Our target is the formyl transferase N-terminal domain-containing protein from Rhizobium sp. Root149, and the binder is a nanobody, with each chain numbered sequentially.

Target sequence: MPDHIREQARYCIGYHPSLLPLHPGKIAVAEAIAAGDRVTGGTVYHLTDAMDGGPIAFQDWCFIGKGETPADLWRRALGPMGLELLLKTVDHLAAYGFIPAEEQERV

Starting nanobody, our first template: QVQLQESGGGLVQAGGSLRLSCAASGNTFRNYAVGWYRQAPGKEREFVAGILLTRTRYADSVKGRFTISRDNAKNTVYLQMNSLKPEDTAVYYCAATLVGSSSLYWGQGTQVTVSS

The two are predicted to dock like this:
């Protein structure tokens, strides 16, 4: 077992269904649709005191479908994306002993 | 606004390859999400592949056969299509949108015909 895994066992990570720093907060999916965005995505990030503002571990994206509701978009894309990104995060930690952390750009 | 021009379509035998290009003018592609869509006669336009920065996505029907890539210096996005099948026959459209924008820009399309 790599030494980094033993030292880093206490990561706190979350998944947010937006292309952070865009649309932080609890209604991110609906907010992106209401804003008329044509793309959205999902972000695995490190939890901090800043709401949805911690460093990014992994991020992915998708197109928003014509007329798609927040529930449809979650079910089709953002939910499955979160699972894939979280699994990627766990795999990365197991392989390299750390989770990537890239500071979010200020908006 | 951005204007898009597709090229590289044509007639090819099954199992063959083509490379489509989507060249942008009027603005840089760097921060755009770019997608390839296709529409066969009598069918709705369907998503094929997309790229945002270095992150790519593919429709299940083309995964492993098609590769999308971006050359920011040439302001161009490519779709490398390998192992082509007759069911890939369609007009292929490039579409682009800036992240956070409600605008979606389309090219005029390029015909791809795959003969058996």
């Amino acid at each position: 077992m790599p030494d980094h895994i033993r030292e880093q066992a206490r990561y706190c990570i979350g998944y947010h269904p937006s292309l952070l720093p865009l649309h932080p907060g609890k209604i991110a999916v609906a907010e992106a649709i209401a804003a008329g965005d044509r793309v959205t995505g999902g972000t695995v990030y490190h939890l901090t005191d800043a709401m949805d503002g911690g460093p990014i571990a992994f991020q992915d994206w998708c197109f928003i479908g014509k007329g798609e509701t927040p529930a449809d978009l979650w079910r089709r894309a953002l939910g499955p994306m979160g699972l894939e990104l979280l699994l990627k995060t766990v795999d990365h930690l197991a392989a390299y002993g750390f989770i990537p952390a890239e500071e979010q750009e200020r908006v | 606004q951005v204007q898009l021009q597709e090229s590289g379509g044509g007639l090819v035998q099954a199992g063959g390859s083509l490379r489509l290009s989507c060249a942008a003018s009027g603005n840089t592609f760097r921060n755009y999400a770019v997608g390839w869509y296709r529409q066969a006669p009598g069918k709705e336009r369907e998503f094929v592949a997309g790229i945002l920065l270095t992150r790519t996505r593919y429709a299940d029907s083309v995964k492993g056969r098609f590769t999308i890539s971006r050359d920011n210096a040439k302001n161009t996005v490519y779709l490398q299509m390998n192992s082509l099948k007759p069911e890939d026959t369609a007009v292929y459209y490039c579409a682009a949108t800036l992240v956070g924008s409600s605008s979606l820009y389309w090219g005029q399309g390029t015909q791809v015909t795959v003969s058996s």

Every structure and every effect on binding described here is computed, not measured.

The first design carries two CDR2 substitutions, I51Y and R57Y. It ranks worse than the template. In the template, the binder's R57 forms a salt bridge with the target's D60, while I51 only grazes the target's W61. With both tyrosines in place, the model settles on no reliable pose, so there are no new contacts to read. Tyrosine has no positive charge to offer D60, which may be part of the problem, but the pair cannot be separated. The template stays as it was.

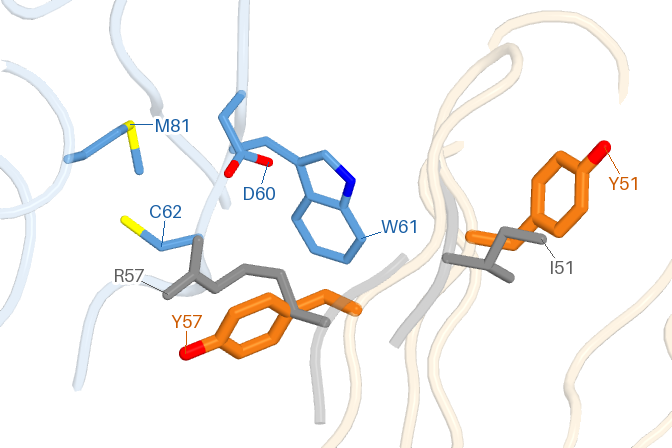
Close-up of I51Y and R57Y, with the old side chains gray, the new ones orange, and target residues including D60 and W61 blue. Here and below, any dashes link polar atoms that lie close in one sampled model; a bond that most other predictions lack is treated as absent in the text.

Next, CDR2 again: L53Y together with R57K. Predicted affinity increases. Position 53 has no lasting contact with the target before or after. At position 57, lysine keeps the salt bridge to the target's D60, and its side chain adds a hydrogen bond to the backbone of W61 and packs against that residue too. A plausible reading is that lysine keeps the needed charge while gaining contact, though L53Y may contribute in ways the contacts don't show. The template now carries Y53 and K57.

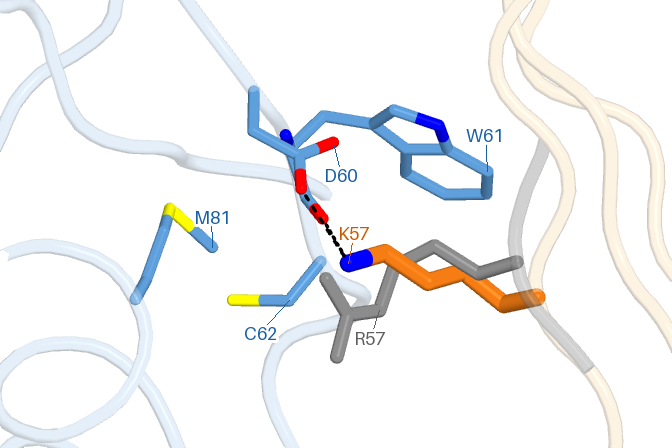
Close-up of R57K, showing target residues D60 and W61.

Now to CDR3, and the substitution S102Y. This one is disfavored by the calculation. S102 sits against the target's G36, and its backbone hydrogen-bonds to R38. Y102 still touches G36, but that backbone bond disappears, and so does the backbone-to-backbone bond between the neighboring S101 and the same R38. The likely culprit is size: a large ring where a small side chain had let the loop sit close. S102 stays.

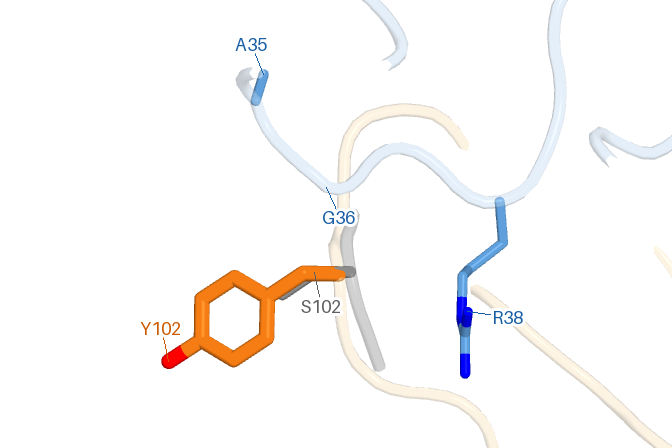
Close-up of S102Y, showing target residues A35, G36 and R38.

Back to CDR2 for K57L, on its own. It is expected to hurt. Leucine still packs against the target's W61, but the salt bridge to D60 and the hydrogen bond to W61's backbone are both gone. A33 in CDR1 also loses its contact with the target's F63. Leucine is greasy and uncharged, so it probably leaves the acidic D60 without a partner. The template keeps K57.

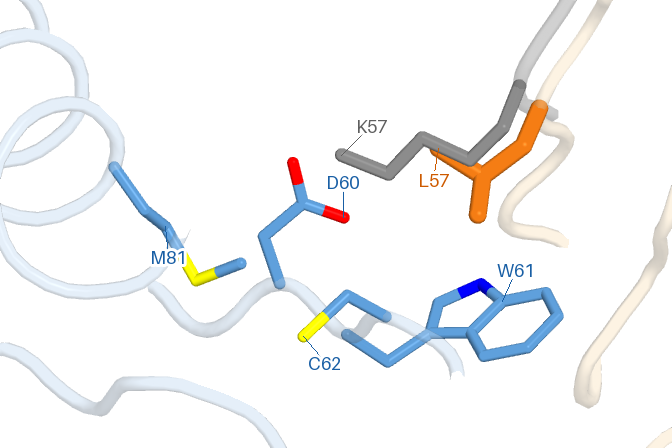
Close-up of K57L, showing target residues D60 and W61.

The next design changes the CDR3 tip with V99P. It ranks better than the template. Both side chains pack on the target's V39, so the direct contact hardly changes. Nearby, T97 picks up V39 while A33 loses F63. That is a trade, not a clear gain, and the contacts alone don't explain the improvement. P99 joins Y53 and K57 in the template.

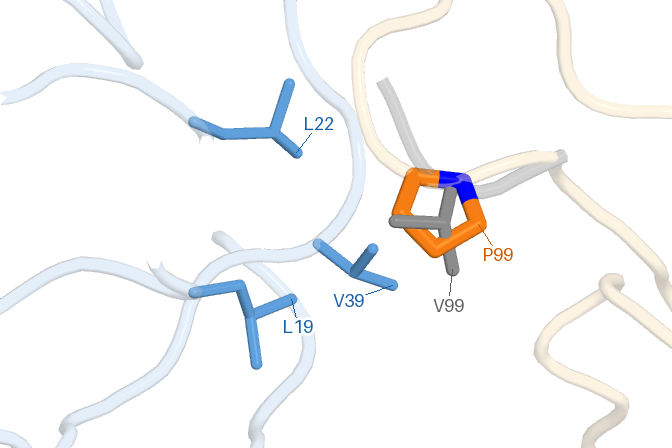
Close-up of V99P, showing target residues L19, L22 and V39.

Here is S102T, a second look at position 102. The calculation sees essentially no difference. Threonine packs on the target's G36 just as serine does, and the backbone hydrogen bond to R38 survives. Threonine is only slightly larger and is still a polar hydroxyl residue, which fits with the interface being left undisturbed. With nothing gained, the template keeps S102.

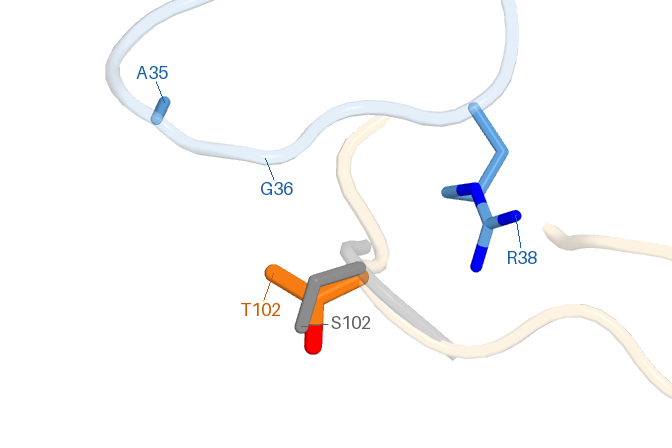
Close-up of S102T, showing target residues A35, G36 and R38.

Two neighbors in CDR2 change next, I51V and L52N. Predicted affinity decreases. V51 grazes the target's W61 much as I51 does, and N52 still packs on W61 as L52 does, so the contact list barely moves. One possible reason is that asparagine's polar side chain is a poorer match than leucine for the broad, greasy face of a tryptophan. Still, the two substitutions arrive together, and neither can be blamed alone. Both original residues remain.

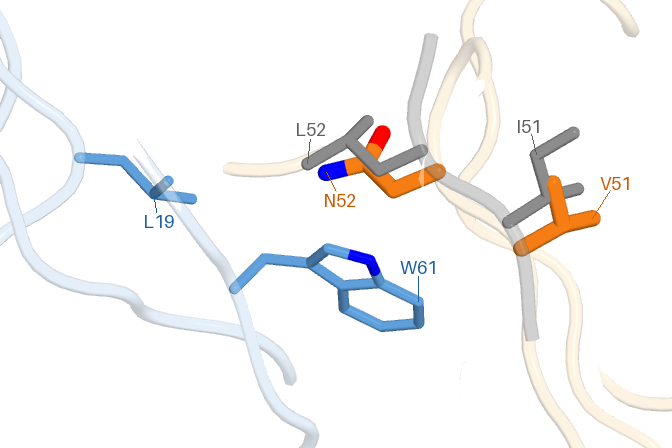
Close-up of I51V and L52N, showing target residues L19 and W61.

Position 99 returns with P99E. The substitution is expected to hurt. On paper it gains contacts: E99 packs on the target's L19 as well as V39, and A33 recovers F63. But L19 and V39 are both nonpolar, and a negative charge held against them probably costs more than the extra touching returns. It is a useful reminder that a longer contact list is not automatically a better interface. P99 stays.

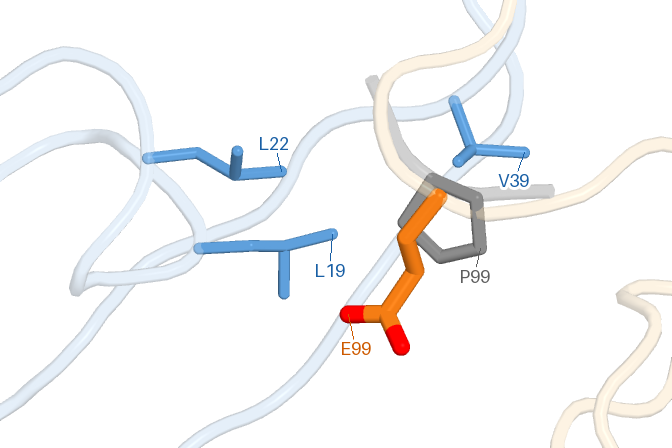
Close-up of P99E, showing target residues L19, L22 and V39.

Now P99V, which restores the starting residue, paired with S103T. This design ranks worse. V99 packs on the target's V39, as P99 does, and position 103 merely skims R38 with either side chain. The contacts give no reason for the drop. The direction does agree with the earlier gain from V99P, although S103T could also play a part. The template is unchanged.

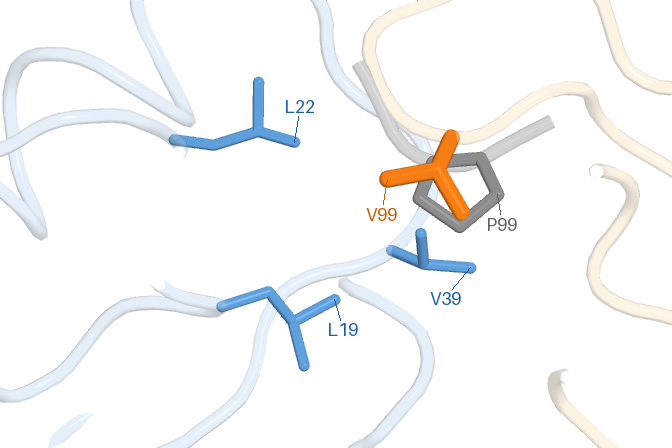
Close-up of P99V, showing target residues L19, L22 and V39.

One residue before S102 comes S101I. The calculation disfavors it. In the template, S101 shares a backbone-to-backbone hydrogen bond with the target's R38. I101 loses that bond and only brushes G36, D37 and R38, while A33 regains F63. Isoleucine is bulkier than serine and cannot hydrogen-bond through its side chain, so its size may well push the loop out of its close fit. S101 stays.

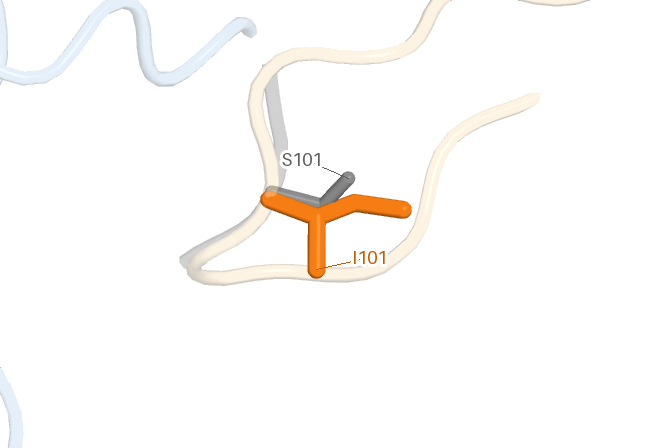
Close-up of S101I, where no target residue is close enough to be drawn.

Over in CDR1, the substitution is A33F. Predicted affinity increases. A33 packs only on the target's W61 in the current template; F33 reaches V39, W61 and F63 together. Around it, P99 moves its contact from V39 to L19, and T97 lets go of V39. The simplest inference is that a large aromatic side chain covers this greasy patch far better than alanine's single methyl group. The template now holds F33, Y53, K57 and P99.

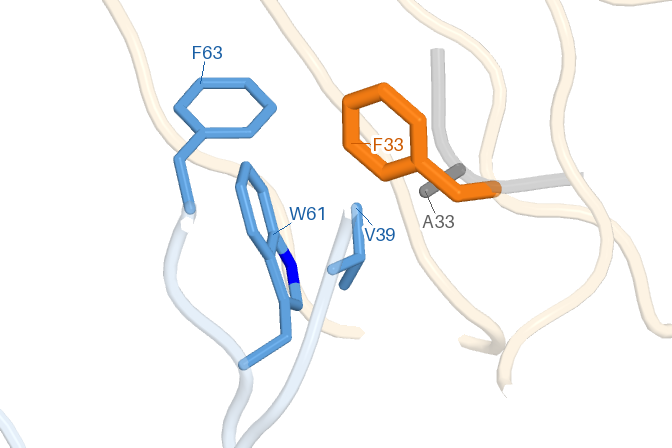
Close-up of A33F, showing target residues V39, W61 and F63.

With that template, we come to K57F. The design ranks far worse. F57 packs on the target's Q59, D60 and W61, but the salt bridge to D60 and the bond to W61's backbone vanish, and the whole pose shifts. F33 and F47 lose F63, L52 loses W61, and R55 gains I56. In this setting, the aromatic contacts at position 57 apparently don't repay the lost charge pairing and the disruption elsewhere. K57 is kept.

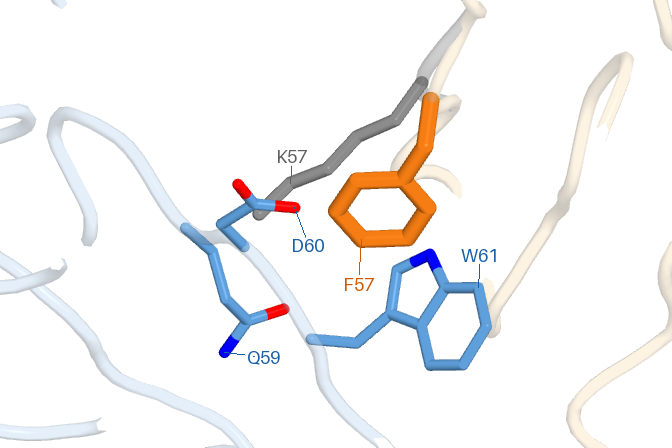
Close-up of K57F, with the old binder laid onto the new pose and target residues Q59, D60 and W61 shown.

Next is the pair L52S and S103L. Predicted affinity drops sharply. L52 packs on the target's L19 and W61; S52 hydrogen-bonds to W61 and touches it, but no longer reaches L19. L103 skims R38 just as S103 does. Elsewhere, F33 loses F63 and R55 loses its contacts with W61, while T97 regains V39 and S101 regains its backbone bond to R38. Serine is small and polar, so it probably fills this greasy spot poorly, though S103L is not excluded as a cause. The template stands.

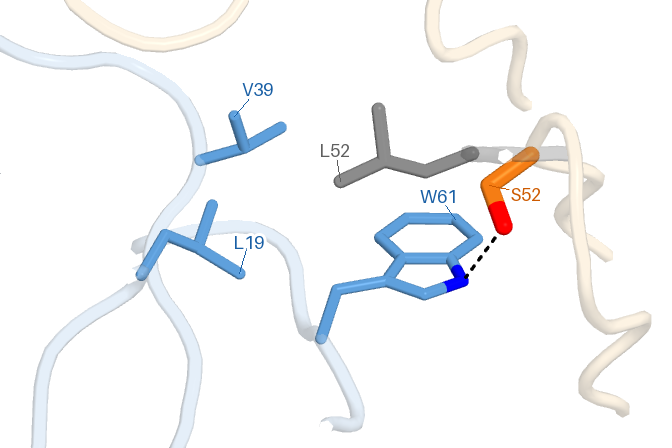
Close-up of L52S, showing target residues L19, V39 and W61.

A gentler change at the same place is L52I, alone this time. It still ranks worse. I52 keeps both L19 and W61. Around it, R55 trades its salt bridge with the target's D60 for one with E102 and adds a hydrogen bond to Q59, F47 gains W61, and P99 loses L19. Leucine and isoleucine are equally greasy and equal in size, so neither property accounts for the result, and the mixed contacts don't settle it. L52 remains.

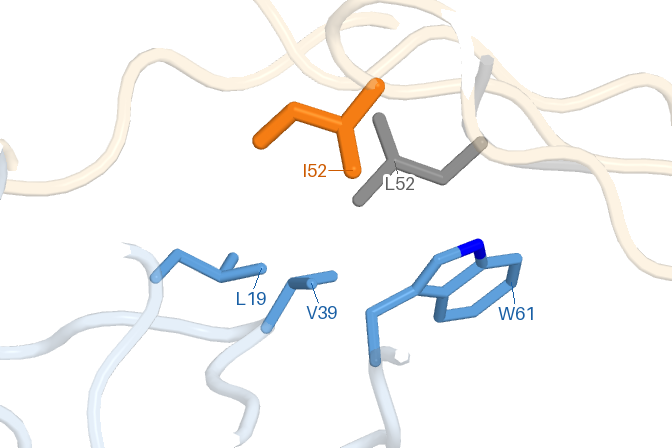
Close-up of L52I, showing target residues L19, V39 and W61.

The next design joins K57Y in CDR2 with S102L in CDR3. It is strongly disfavored by the calculation. The model finds no pose it can trust, so the template's contacts, K57 with D60 and W61, S102 with G36 and R38, have no dependable replacements. Loss of the lysine's charge and added bulk at 102 are both reasonable suspects, and this design cannot tell them apart. Neither is kept.

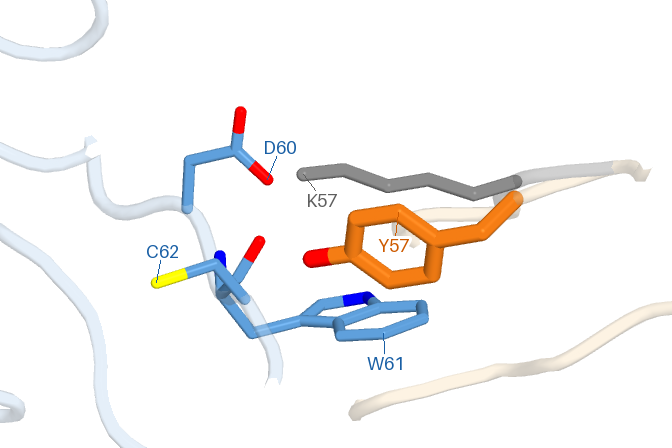
Close-up of K57Y, laid onto the earlier design's pose, showing target residues D60 and W61.

Then come F33L and S102W together. This design also ranks far worse, and again no trustworthy pose emerges. F33 had been covering V39, W61 and F63 on the target, and S102 had been sitting against G36. Leucine gives up the aromatic ring, and tryptophan puts the largest side chain of all where serine was. Bulk at 102 is a likely contributor, but the shares stay unknown. F33 and S102 remain.

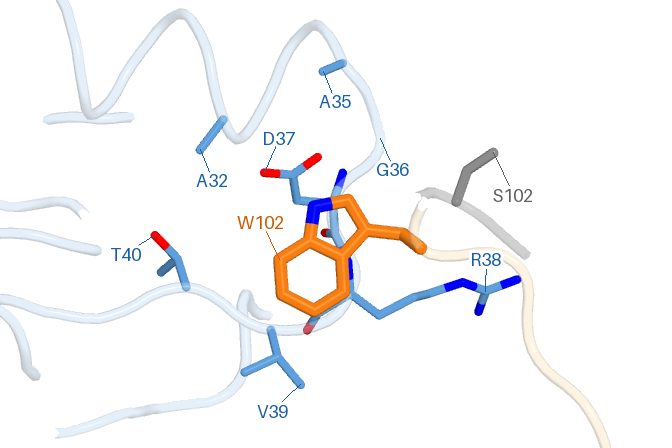
Close-up of S102W, laid onto the earlier design's pose, showing target residues including G36 and R38.

Now K57F again, this time with L104M in CDR3. The pair is expected to help, and the design ranks better than the template. F57 once more packs on the target's Q59, D60 and W61, giving up lysine's salt bridge, and the pose shifts. F33 and F47 lose F63 and L52 loses W61, as before. But M104 now touches F63 as well as R38, Y37 also packs on F63, F47 gains W61, and Y53 finds E105. These added contacts may compensate for the lost charge pairing. Since L104M is never seen alone, the benefit belongs to the combination. Both substitutions enter the template.

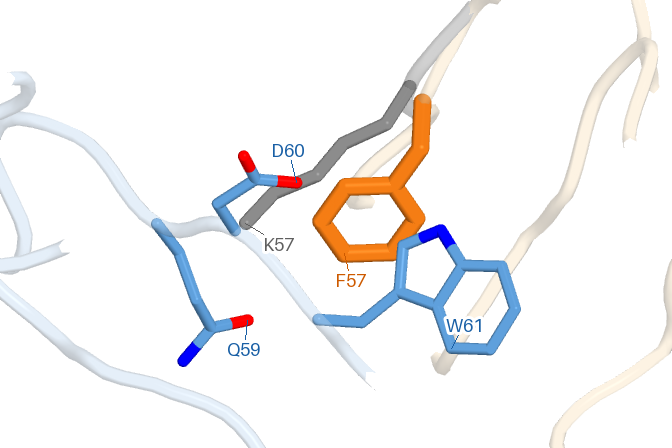
Close-up of K57F, with the old binder laid onto the new pose and target residues Q59, D60 and W61 shown.

That template is the best design overall, predicted to bind far better than the start. It carries A33F, L53Y, R57F, V99P and L104M.

Final sequence: QVQLQESGGGLVQAGGSLRLSCAASGNTFRNYFVGWYRQAPGKEREFVAGILYTRTFYADSVKGRFTISRDNAKNTVYLQMNSLKPEDTAVYYCAATLPGSSSMYWGQGTQVTVSS

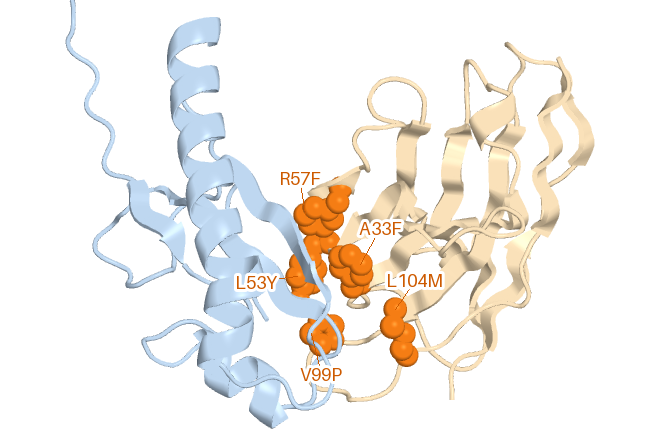
The whole final complex, with the target pale blue, the binder pale orange, and the side chains that differ from the start as orange spheres.

So what does this target want from a binder? The predictions favor aromatic cover over its greasy patch of V39, W61 and F63. Phenylalanine at 33 is the clearest case, improving on alanine by itself, and in the final model F47, Y37 and F57 share that work. Position 52 favors leucine: isoleucine alone ranks worse, and asparagine and serine do so in pairs.

Position 57 depends on its surroundings. With L104, a positive charge facing D60 is favored, and leucine or phenylalanine alone ranks worse. With M104, phenylalanine becomes favorable, so these two positions are best considered together.

In CDR3, the predictions favor small residues where the loop meets G36 and R38. At 102, serine and threonine are equivalent, tyrosine is worse, and leucine and tryptophan appear only in pairs that fare badly. At 101, isoleucine is disfavored. At 99, proline beats valine, for reasons the contacts don't reveal, and glutamate's charge is best avoided.

Finally, R55 in the final model forms salt bridges with the target's E102 and E105. It is never varied here, so its importance is an inference, but a positive charge suits that acidic edge.